The binder, a nanobody, covered a stretch of β-strands and loops on a CarD family transcriptional regulator from Anaerovibrio, along with parts of the neighboring helices. Its CDR2 and adjoining framework paired with a target strand through backbone hydrogen bonds, while CDR3 lay against mostly hydrophobic side chains nearby. Every structure described here, and every gain, loss or lack of change, was computed rather than measured.

Target sequence: MLQVGDQVVYPMHGAGEIAGIEECEIMGQVKQYFILQLPVGDIRIMIPTDNADGIGLRQISPPEMLDRVAEVLLDEPERPLGSWNKRFHSNLNRLKTGDILEVAAVIRNLILQDRRKRISGGEKRLLELARQIFVSELSFALKLPTEQAEGWMMEKLDSNHS

Starting binder sequence: DVQLVESGGGLVQPGGSLRLSCAASGFNVEESVMGWFRQAPGKEREFIGAIAWLFGVLYYADSEQGRFTISRDNSKNTLYLQMNSLRPEDTAVYYCAKNVPEEYTPFIRSLYAYWGQGTLVTVSS

A model of the two together, with the target as the first chain:
């Protein structure tokens, strides 16, 4: 059961905190909503309390998971798929899982691919989204400001691929 | 063909209310990410809020929370924006929009591919 103050990840959106519970009347019906505050974008998300499990909210990854995250960032990048369309959709589907290890792998692949040969504008936008999602969760998991969490990510990435 | 037609704009006094409608065709509103944006004179188009997915998750820009309410009537395939406690700074052309990349990050303008023509809201005494 989600509670005010819980730190959660919303797949494709990033990490945030349950800031409150509010009731709203919509179309003559009073419904109860969790209020999820995302640091990025100054956006409040209202999630019907009776449907919260259906949208894939999960707890922030535990500190033990960070060792596995680091291993993924250090691993050799996966060989890129041949067509842009296949690469884009594969990466998008992996982000949709909400799995921190999948998000890390997508980021690793795209950054290293971009360093070797410039990636497309669409892939750059996808990378930007993936970085925002990933860094927001790292910030909560490491208990660090966003800039320092991004530094942690880049340090791991650069330690084996520089 | 995807089409979006906004209506309900007009002149209203400060403190007043308006309900905007967005009639949709060519797709099901219930299964879509639908957003409201506005563009004030001399400013860029800004996100107001969105309603997404079968579960009806709501997204609001922080500055507009509490005054504006987004809803949809699936039987009429129509999206609504209820605006209360209107202020002169709410004067803008209001747009409804449909997000194409399957319901992720509904607050990002560049991810909306289908737009209505807009409806003008003027808040003035």
């Amino acid at each position: 059961m989600l509670q005010v103050g819980d730190q959660v990840v919303y797949p494709m959106h990033g990490a945030g905190e349950i800031a409150g519970i509010e009731e709203c009347e919509i179309m003559g019906q009073v419904k109860q909503y969790f209020i999820l505050q995302l640091p990025v974008g100054d956006i409040r998300i209202m999630i019907p309390t009776d449907n919260a499990d259906g949208i894939g909210l999960r707890q922030i990854s535990p500190p033990e998971m960070l060792d596995r995250v680091a291993e993924v960032l250090l691993d050799e990048p996966e060989r890129p798929l041949g067509s842009w369309n296949k690469r884009f959709h594969s990466n998008l589907n992996r982000l949709k899982t909400g799995d921190i290890l999948e998000v890390a792998a997508v980021i690793r692949n795209l950054i290293l691919q971009d360093r070797r040969k410039r990636i497309s504008g669409g892939e750059k936008r996808l990378l930007e989204l993936a970085r925002q999602i990933f860094v927001s969760e790292l910030s909560f998991a490491l208990k660090l400001p966003t800039e320092q969490a991004e530094g942690w990510m880049m340090e791991k990435l650069d330690s084996n691929h520089s | 063909d995807v089409q979006l037609v906004e209506s309900g704009g007009g002149l209203v006094q400060p403190g007043g209310s308006l309900r905007l409608s967005c009639a949709a065709s060519g797709f099901n509103v219930e299964e879509s990410v639908m957003g409201w944006f506005r563009q004030a004179p001399g400013k860029e188009r800004e996100f107001i809020g969105a309603i997404a997915w079968l579960f009806g998750v709501l997204y609001y820009a922080d500055s507009e929370q509490g005054r504006f309410t987004i809803s949809r009537d699936n039987s009429k395939n129509t999206l609504y924006l209820q605006m209360n406690s209107l202020r002169p700074e709410d004067t803008a052309v209001y747009y409804c929009a449909k997000n194409v990349p399957e319901e992720y990050t509904p607050f990002i303008r560049s991810l909306y591919a289908y737009w209505g023509q807009g409806t003008l809201v003027t808040v003035s005494s």

Residues are numbered sequentially along each chain, not by an antibody scheme. All replacements were in the binder, and each variant was built from and compared with the best design so far.

## Step 1: Gly56→Ile, Tyr59→Phe, Thr105→Ile

In CDR2, Gly56 grazed target Tyr33 and Pro48, while Tyr59 hydrogen-bonded to target Tyr10 and His13 and lay against Ile43 and Ile45. Thr105, in CDR3, touched target Leu129. Together, the replacements were predicted to weaken binding and were dropped.

Ile56 reached target Ile26 and Ile105 added target Met12, but Phe59 made neither hydrogen bond. The missing hydroxyl was a plausible cause, although its effect was not isolated.

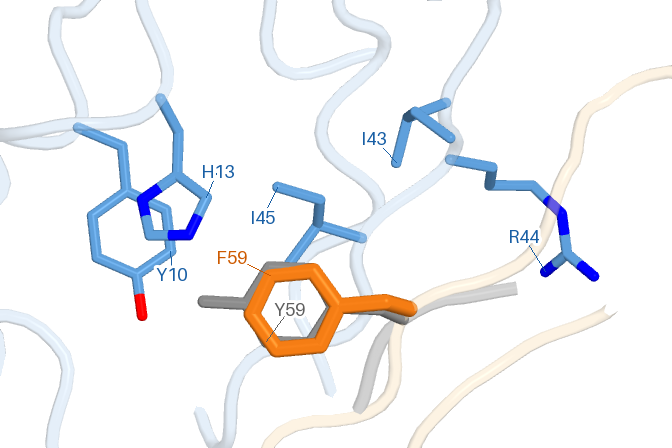
Tyr59→Phe, with the old side chain in gray, the new one in orange, and target residues including Tyr10, His13 and Ile45 in blue. Each close-up shows one of several predicted models, with close polar atoms joined by dashes; the discussion ignores those that don't recur across predictions.

## Step 2: Tyr59→Arg

Arginine alone replaced the tyrosine that linked the target's Tyr10 and His13 with its Ile43 and Ile45. The predicted loss was large, and Tyr59 stayed. The variant could not be placed reliably on the target. A flexible, charged chain was probably a poor substitute for a ring that combined hydrophobic packing with a precisely held hydroxyl.

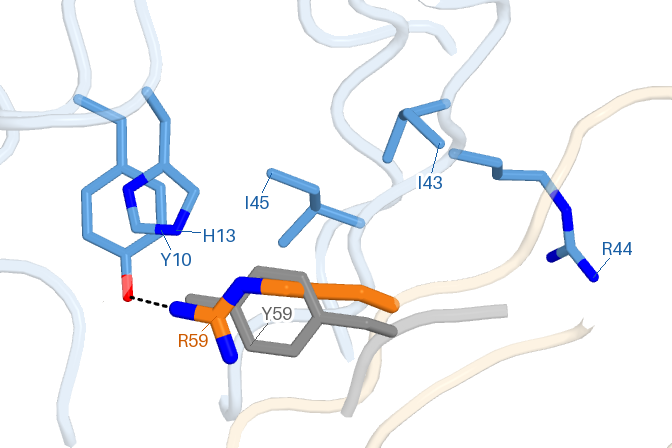
Tyr59→Arg beside target Tyr10, His13, Ile43 and Ile45.

## Step 3: Glu102→Asp

This replacement shortened an acidic CDR3 residue that only brushed target Lys96. Predicted affinity was essentially unchanged, so the starting design remained the best so far. Aspartate kept both the charge and the marginal contact, which likely explained the neutral result.

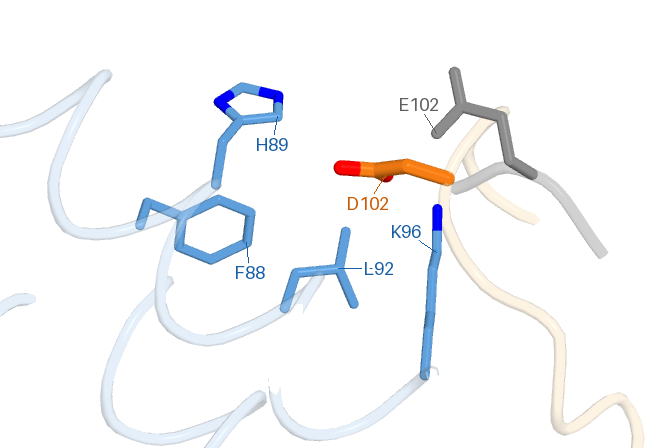
Glu102→Asp near target Leu92 and Lys96.

## Step 4: Val57→Trp

Val57, in CDR2, rested against target Ile55. With tryptophan there, the modelled interface deteriorated, and valine was retained.

The indole spread across target Tyr10, Ile45, Ile47, Pro48 and Ile55 and hydrogen-bonded to Asn51, but binder Tyr59 lost its packing against target Ile43. The bulky ring may have disturbed the neighboring strand's fit by more than its new contacts repaid.

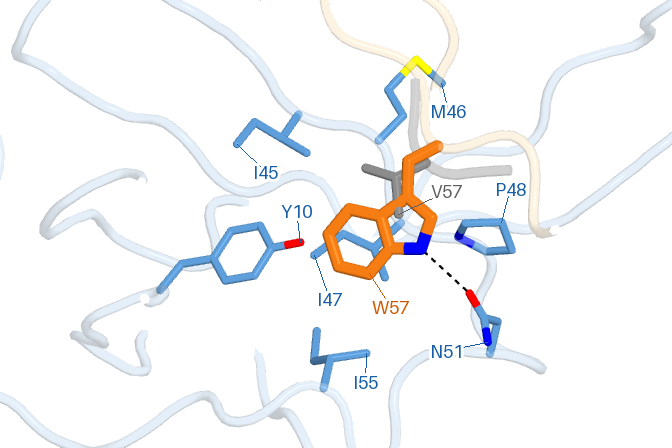
Val57→Trp among target Tyr10, Ile47, Asn51 and Ile55.

## Step 5: Val57→Tyr

The same valine, next to target Ile55, became tyrosine. This variant was expected to be a weaker binder and was set aside. Tyr57 touched target Ile47, Pro48 and Ile55, and binder Tyr60 gained packing against target Arg44. These additions did not explain the loss, though a ring may have been hard to accommodate beside the paired strands.

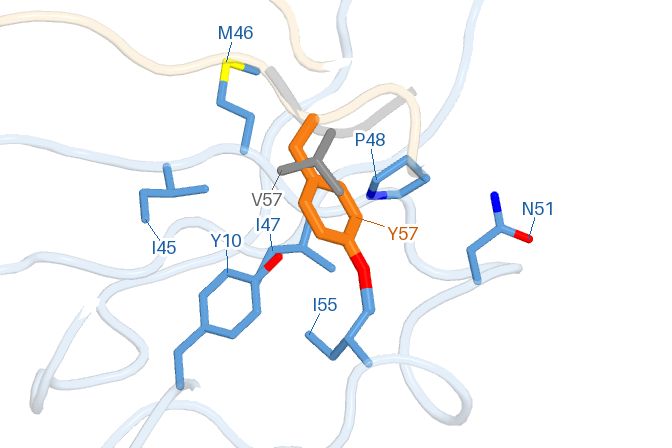
Val57→Tyr with target Ile47, Pro48 and Ile55.

## Step 6: Val57→Thr

Threonine kept the shape of the valine that touched target Ile55 but exchanged a methyl for a hydroxyl. Predicted affinity decreased, and valine again stayed.

Thr57 lay against target Ile47 instead. Elsewhere, binder Glu103 formed a salt bridge with target Lys96, and binder Thr105 met target His13. The cost of putting a polar group in hydrophobic surroundings may have outweighed both.

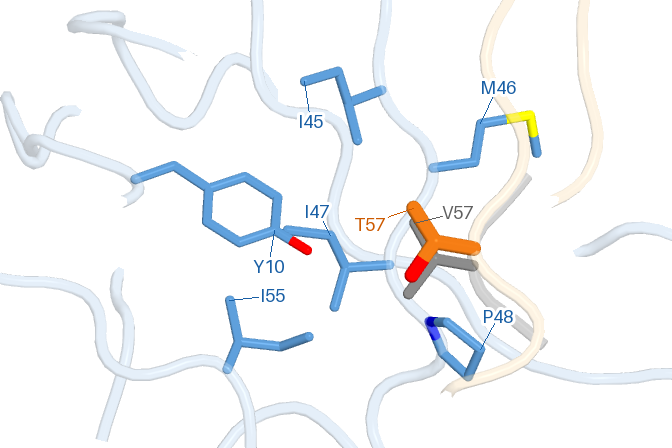
Val57→Thr near target Ile47 and Ile55.

## Step 7: Phe107→Trp

Phe107, in CDR3, sat against target Leu38 and Ile43. Enlarging it to tryptophan was predicted to strengthen binding, and this variant became the best design so far.

Trp107 contacted target His13, Val40 and Ile43. Binder Ser71 and Tyr104 picked up target Ile26 and Lys96, respectively, while binder Asp62 lost its hydrogen bond to target Gln37. The broader ring probably covered this largely nonpolar patch more fully.

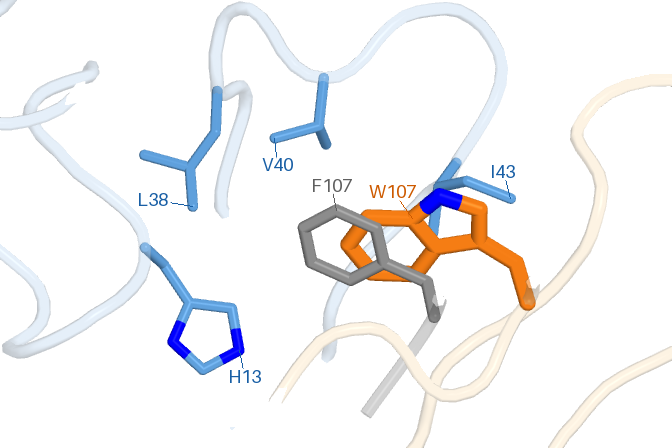
Phe107→Trp against target His13, Leu38, Val40 and Ile43.

## Step 8: Val57→Phe

With Trp107 in place, Val57 touched target Tyr10, Ile47 and Ile55. Replacing it with phenylalanine brought a large predicted loss, and the change was discarded. No dependable bound arrangement emerged, so contacts could not be assigned. Since even a purely hydrophobic ring fared poorly, size seemed the likeliest problem for the aromatics here.

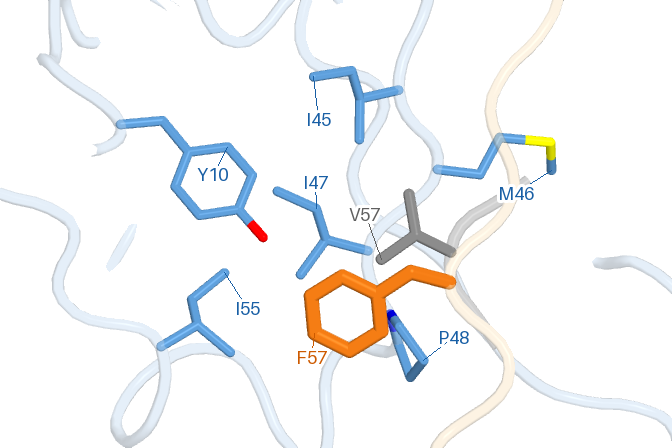
Val57→Phe beside target Tyr10, Ile47 and Ile55.

## Step 9: Gly56→Tyr, Val57→Ile, Tyr59→Phe

These CDR2 replacements altered the glycine skimming target Tyr33 and Pro48, the valine against target Tyr10, Ile47 and Ile55, and the tyrosine hydrogen-bonded to target Tyr10 and His13. The modelled interface deteriorated sharply, and none was kept.

Tyr56 reached target Ile26, Ile57 retained only target Ile55, and Phe59 lacked both hydrogen bonds. Binder framework residues Ser71 and Asp73 also lost contact with target Ile26 and Met27, respectively. Added bulk and the missing hydroxyl could both have contributed.

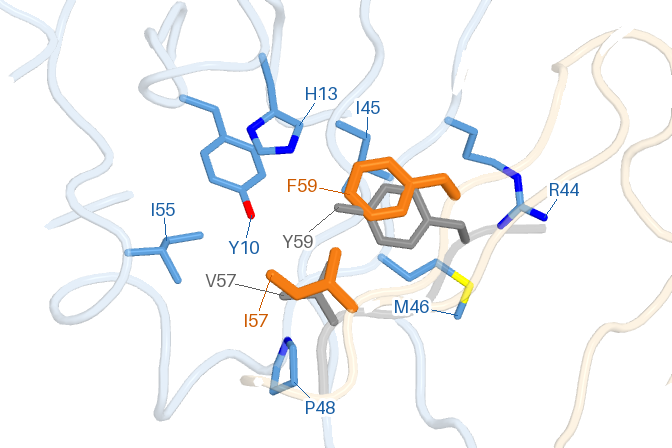
Tyr59→Phe and Val57→Ile with target Tyr10, His13, Ile45 and Ile55.

## Step 10: Met34→Leu

Met34, in CDR1, had no lasting contact with the target. Leucine gave a predicted gain and was carried forward alongside Trp107.

Leu34 also stayed clear of the target, but binder Phe55 gained a backbone hydrogen bond to target Asn51. This CDR1 position usually faces into a nanobody's core, so leucine may have adjusted how the loops were supported. Its own contacts offered no explanation.

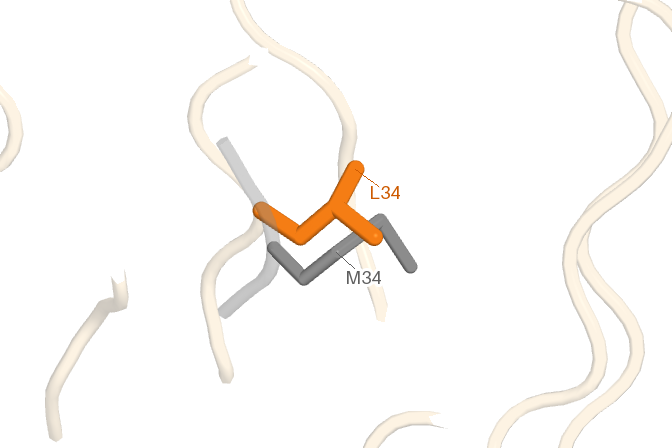
Met34→Leu, with no target residue close enough to be drawn.

## Step 11: Asn99→Leu, Pro101→Asp, Thr105→Pro

None of these CDR3 residues consistently touched the target in the best design so far. Replacing them together increased predicted affinity, and all were adopted.

Asp101 formed a salt bridge with target Lys96, against which binder Glu103 now also packed. Pro105 met target His13 and Leu129, while Leu99 made no steady contact. Binder Asp62 regained its hydrogen bond to target Gln37, although binder Val57 loosened from target Tyr10 and Ile55. Charge pairing and a differently constrained loop were plausible contributors, but no single replacement could be credited.

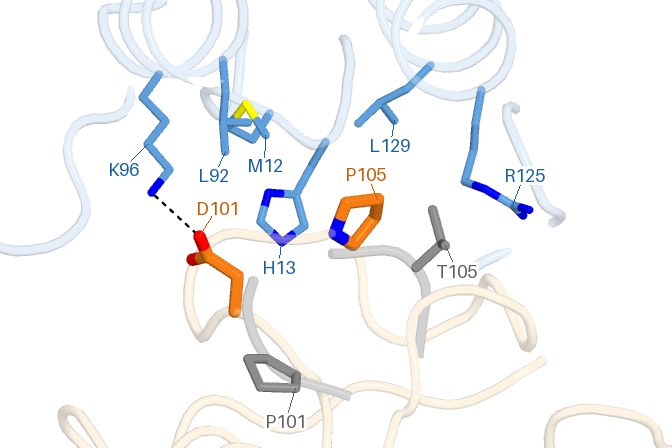
Thr105→Pro and Pro101→Asp near target His13, Lys96 and Leu129.

## Step 12: Val33→Ala

This replacement trimmed a CDR1 residue with no persistent target contact. Predicted binding stayed about level, and valine was kept. Ala33 did not engage the target either, suggesting that this side chain mattered little, although binder Pro105 lost its contact with target His13.

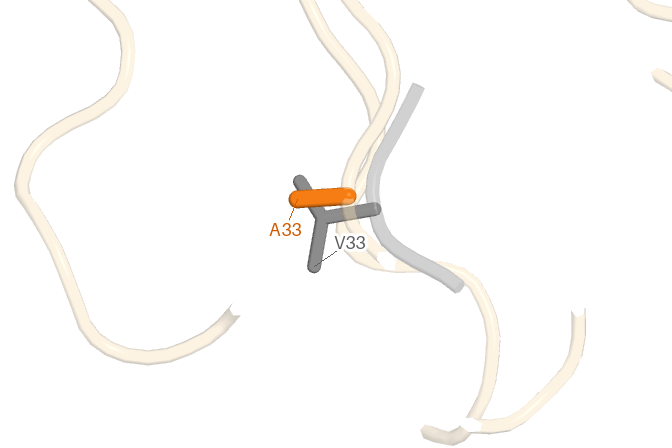
Val33→Ala, with no target residue near enough to show.

## Step 13: Tyr59→Glu, Pro105→Asp, Trp107→Gln

Tyr59 hydrogen-bonded to target Tyr10 and lay against Ile43 and Ile45. Pro105 touched target His13 and Leu129, and Trp107 covered target His13, Leu38 and Ile43. The combined variant was expected to be a far weaker binder and was not retained.

It had no convincing position on the target. Charged and polar groups in place of these rings probably stripped away much of the hydrophobic packing, though their separate effects were unknown.

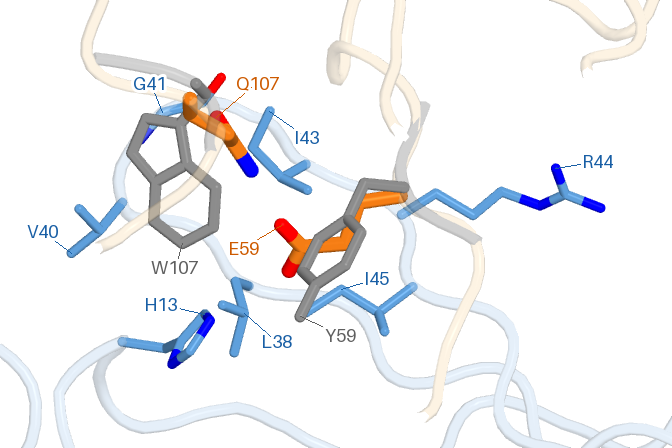
Tyr59→Glu and Trp107→Gln, laid onto the earlier design's pose, beside target His13, Leu38, Ile43 and Ile45.

## Step 14: Phe55→Ile, Asp101→Ser, Ile108→Val

Phe55, in CDR2, rested on target Asn51 and Gly54. In CDR3, Asp101 paired with target Lys96, and Ile108 grazed target Leu129 and Gln132. Predicted affinity hardly moved, leaving the best design so far in place.

Ile55 of the binder made a backbone hydrogen bond to target Asn51, while Ser101 and Val108 had no stable contacts. The Asp101 salt bridge thus appeared dispensable, unless another replacement offset its loss.

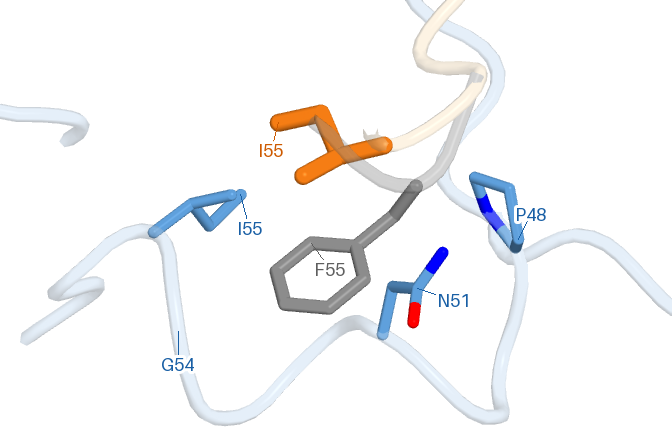
Phe55→Ile next to target Asn51 and Gly54.

## Step 15: Val57→Ala

By now, Val57 only skimmed target Ile45, Met46, Ile47, Pro48 and Ile55. Shrinking it to alanine had a neutral predicted effect and was not adopted. Ala57 remained in light contact with target Met46, Pro48 and Ile55. Being small and nonpolar seemed to matter more here than making extensive contact.

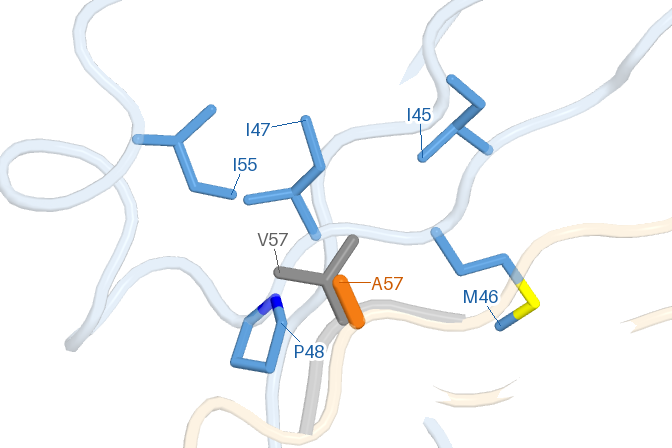
Val57→Ala near target Met46, Pro48 and Ile55.

## Step 16: Trp107→Ser

Serine replaced the CDR3 indole spanning target His13, Leu38 and Ile43. The change was predicted to weaken binding, so tryptophan stayed. Ser107 reached only target Ile43. Along with the earlier comparison against phenylalanine, this suggested that the patch rewarded a broad aromatic surface.

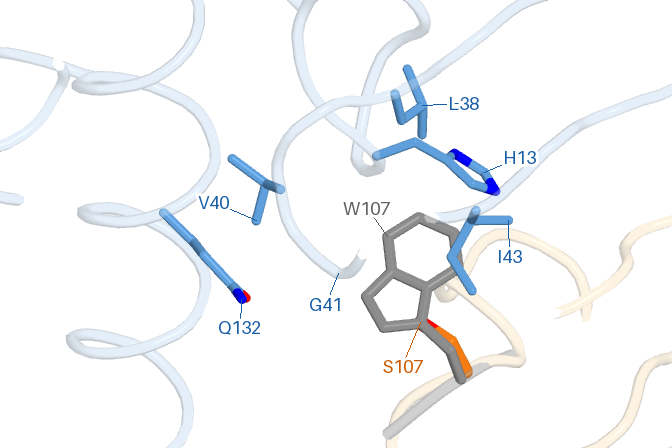
Trp107→Ser with target His13, Leu38 and Ile43.

## Step 17: Tyr104→Arg

Tyr104, in CDR3, lay against target Met12 and Leu92. Arginine produced a predicted loss and was dropped. It kept target Leu92 but not Met12, and binder Pro105 slipped off target His13. These nonpolar target side chains probably suited an aromatic ring better than a charged guanidinium group.

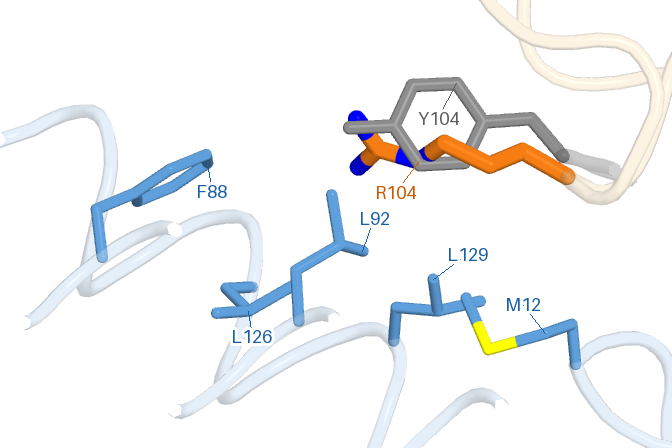
Tyr104→Arg among target Met12, Phe88, Leu92 and Leu129.

## The resulting design

The highest-ranked variant came from step 11 and carried Met34→Leu, Asn99→Leu, Pro101→Asp, Thr105→Pro and Phe107→Trp. It was expected to be a far stronger binder than the start, and its interface was modelled with confidence.

Final binder sequence: DVQLVESGGGLVQPGGSLRLSCAASGFNVEESVLGWFRQAPGKEREFIGAIAWLFGVLYYADSEQGRFTISRDNSKNTLYLQMNSLRPEDTAVYYCAKLVDEEYPPWIRSLYAYWGQGTLVTVSS

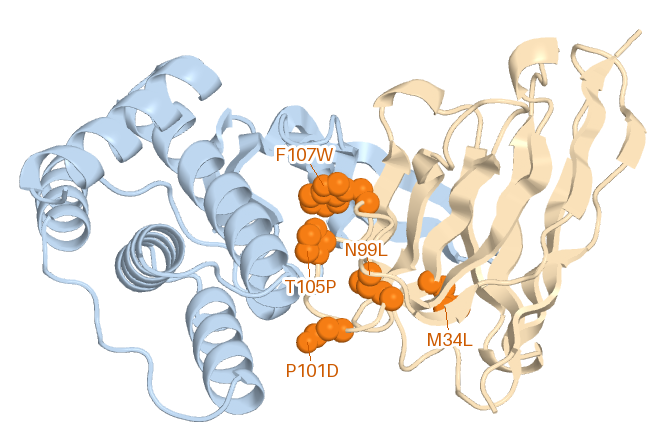
The final complex, with the target in pale blue, the binder in pale orange, and side chains that differ from the start as orange spheres.

## What the predictions favored

The favored interface rested on backbone hydrogen bonds from binder Leu58, Tyr60 and Asp62 to target Met46, Arg44 and Asp42, respectively. Framework residues added packing, Phe47 against target Ile43 and Ser71 and Asp73 against target Met27. None of these binder positions was varied.

Around that pairing, the predictions favored aromatic binder side chains: tyrosine at 59, offering a hydroxyl to target Tyr10 and a ring to Ile43 and Ile45; tryptophan at 107, over target His13, Leu38 and Ile43; and tyrosine at 104, against target Met12 and Leu92. Binder position 57 did best with a small nonpolar residue, valine or alanine. Leu34 appeared to help indirectly. Leu99, Asp101 and Pro105 were favored as a set, in a loop that presented Asp101 and Glu103 to target Lys96.

The predictions argued against aromatic or polar side chains at binder position 57, arginine at 59 or 104, and a small polar residue at 107. Combining a bulky residue at 56 with loss of the hydroxyl at 59 was also disfavored. Extra contact alone was a poor guide: the same tryptophan that raised predicted affinity at 107 lowered it at 57.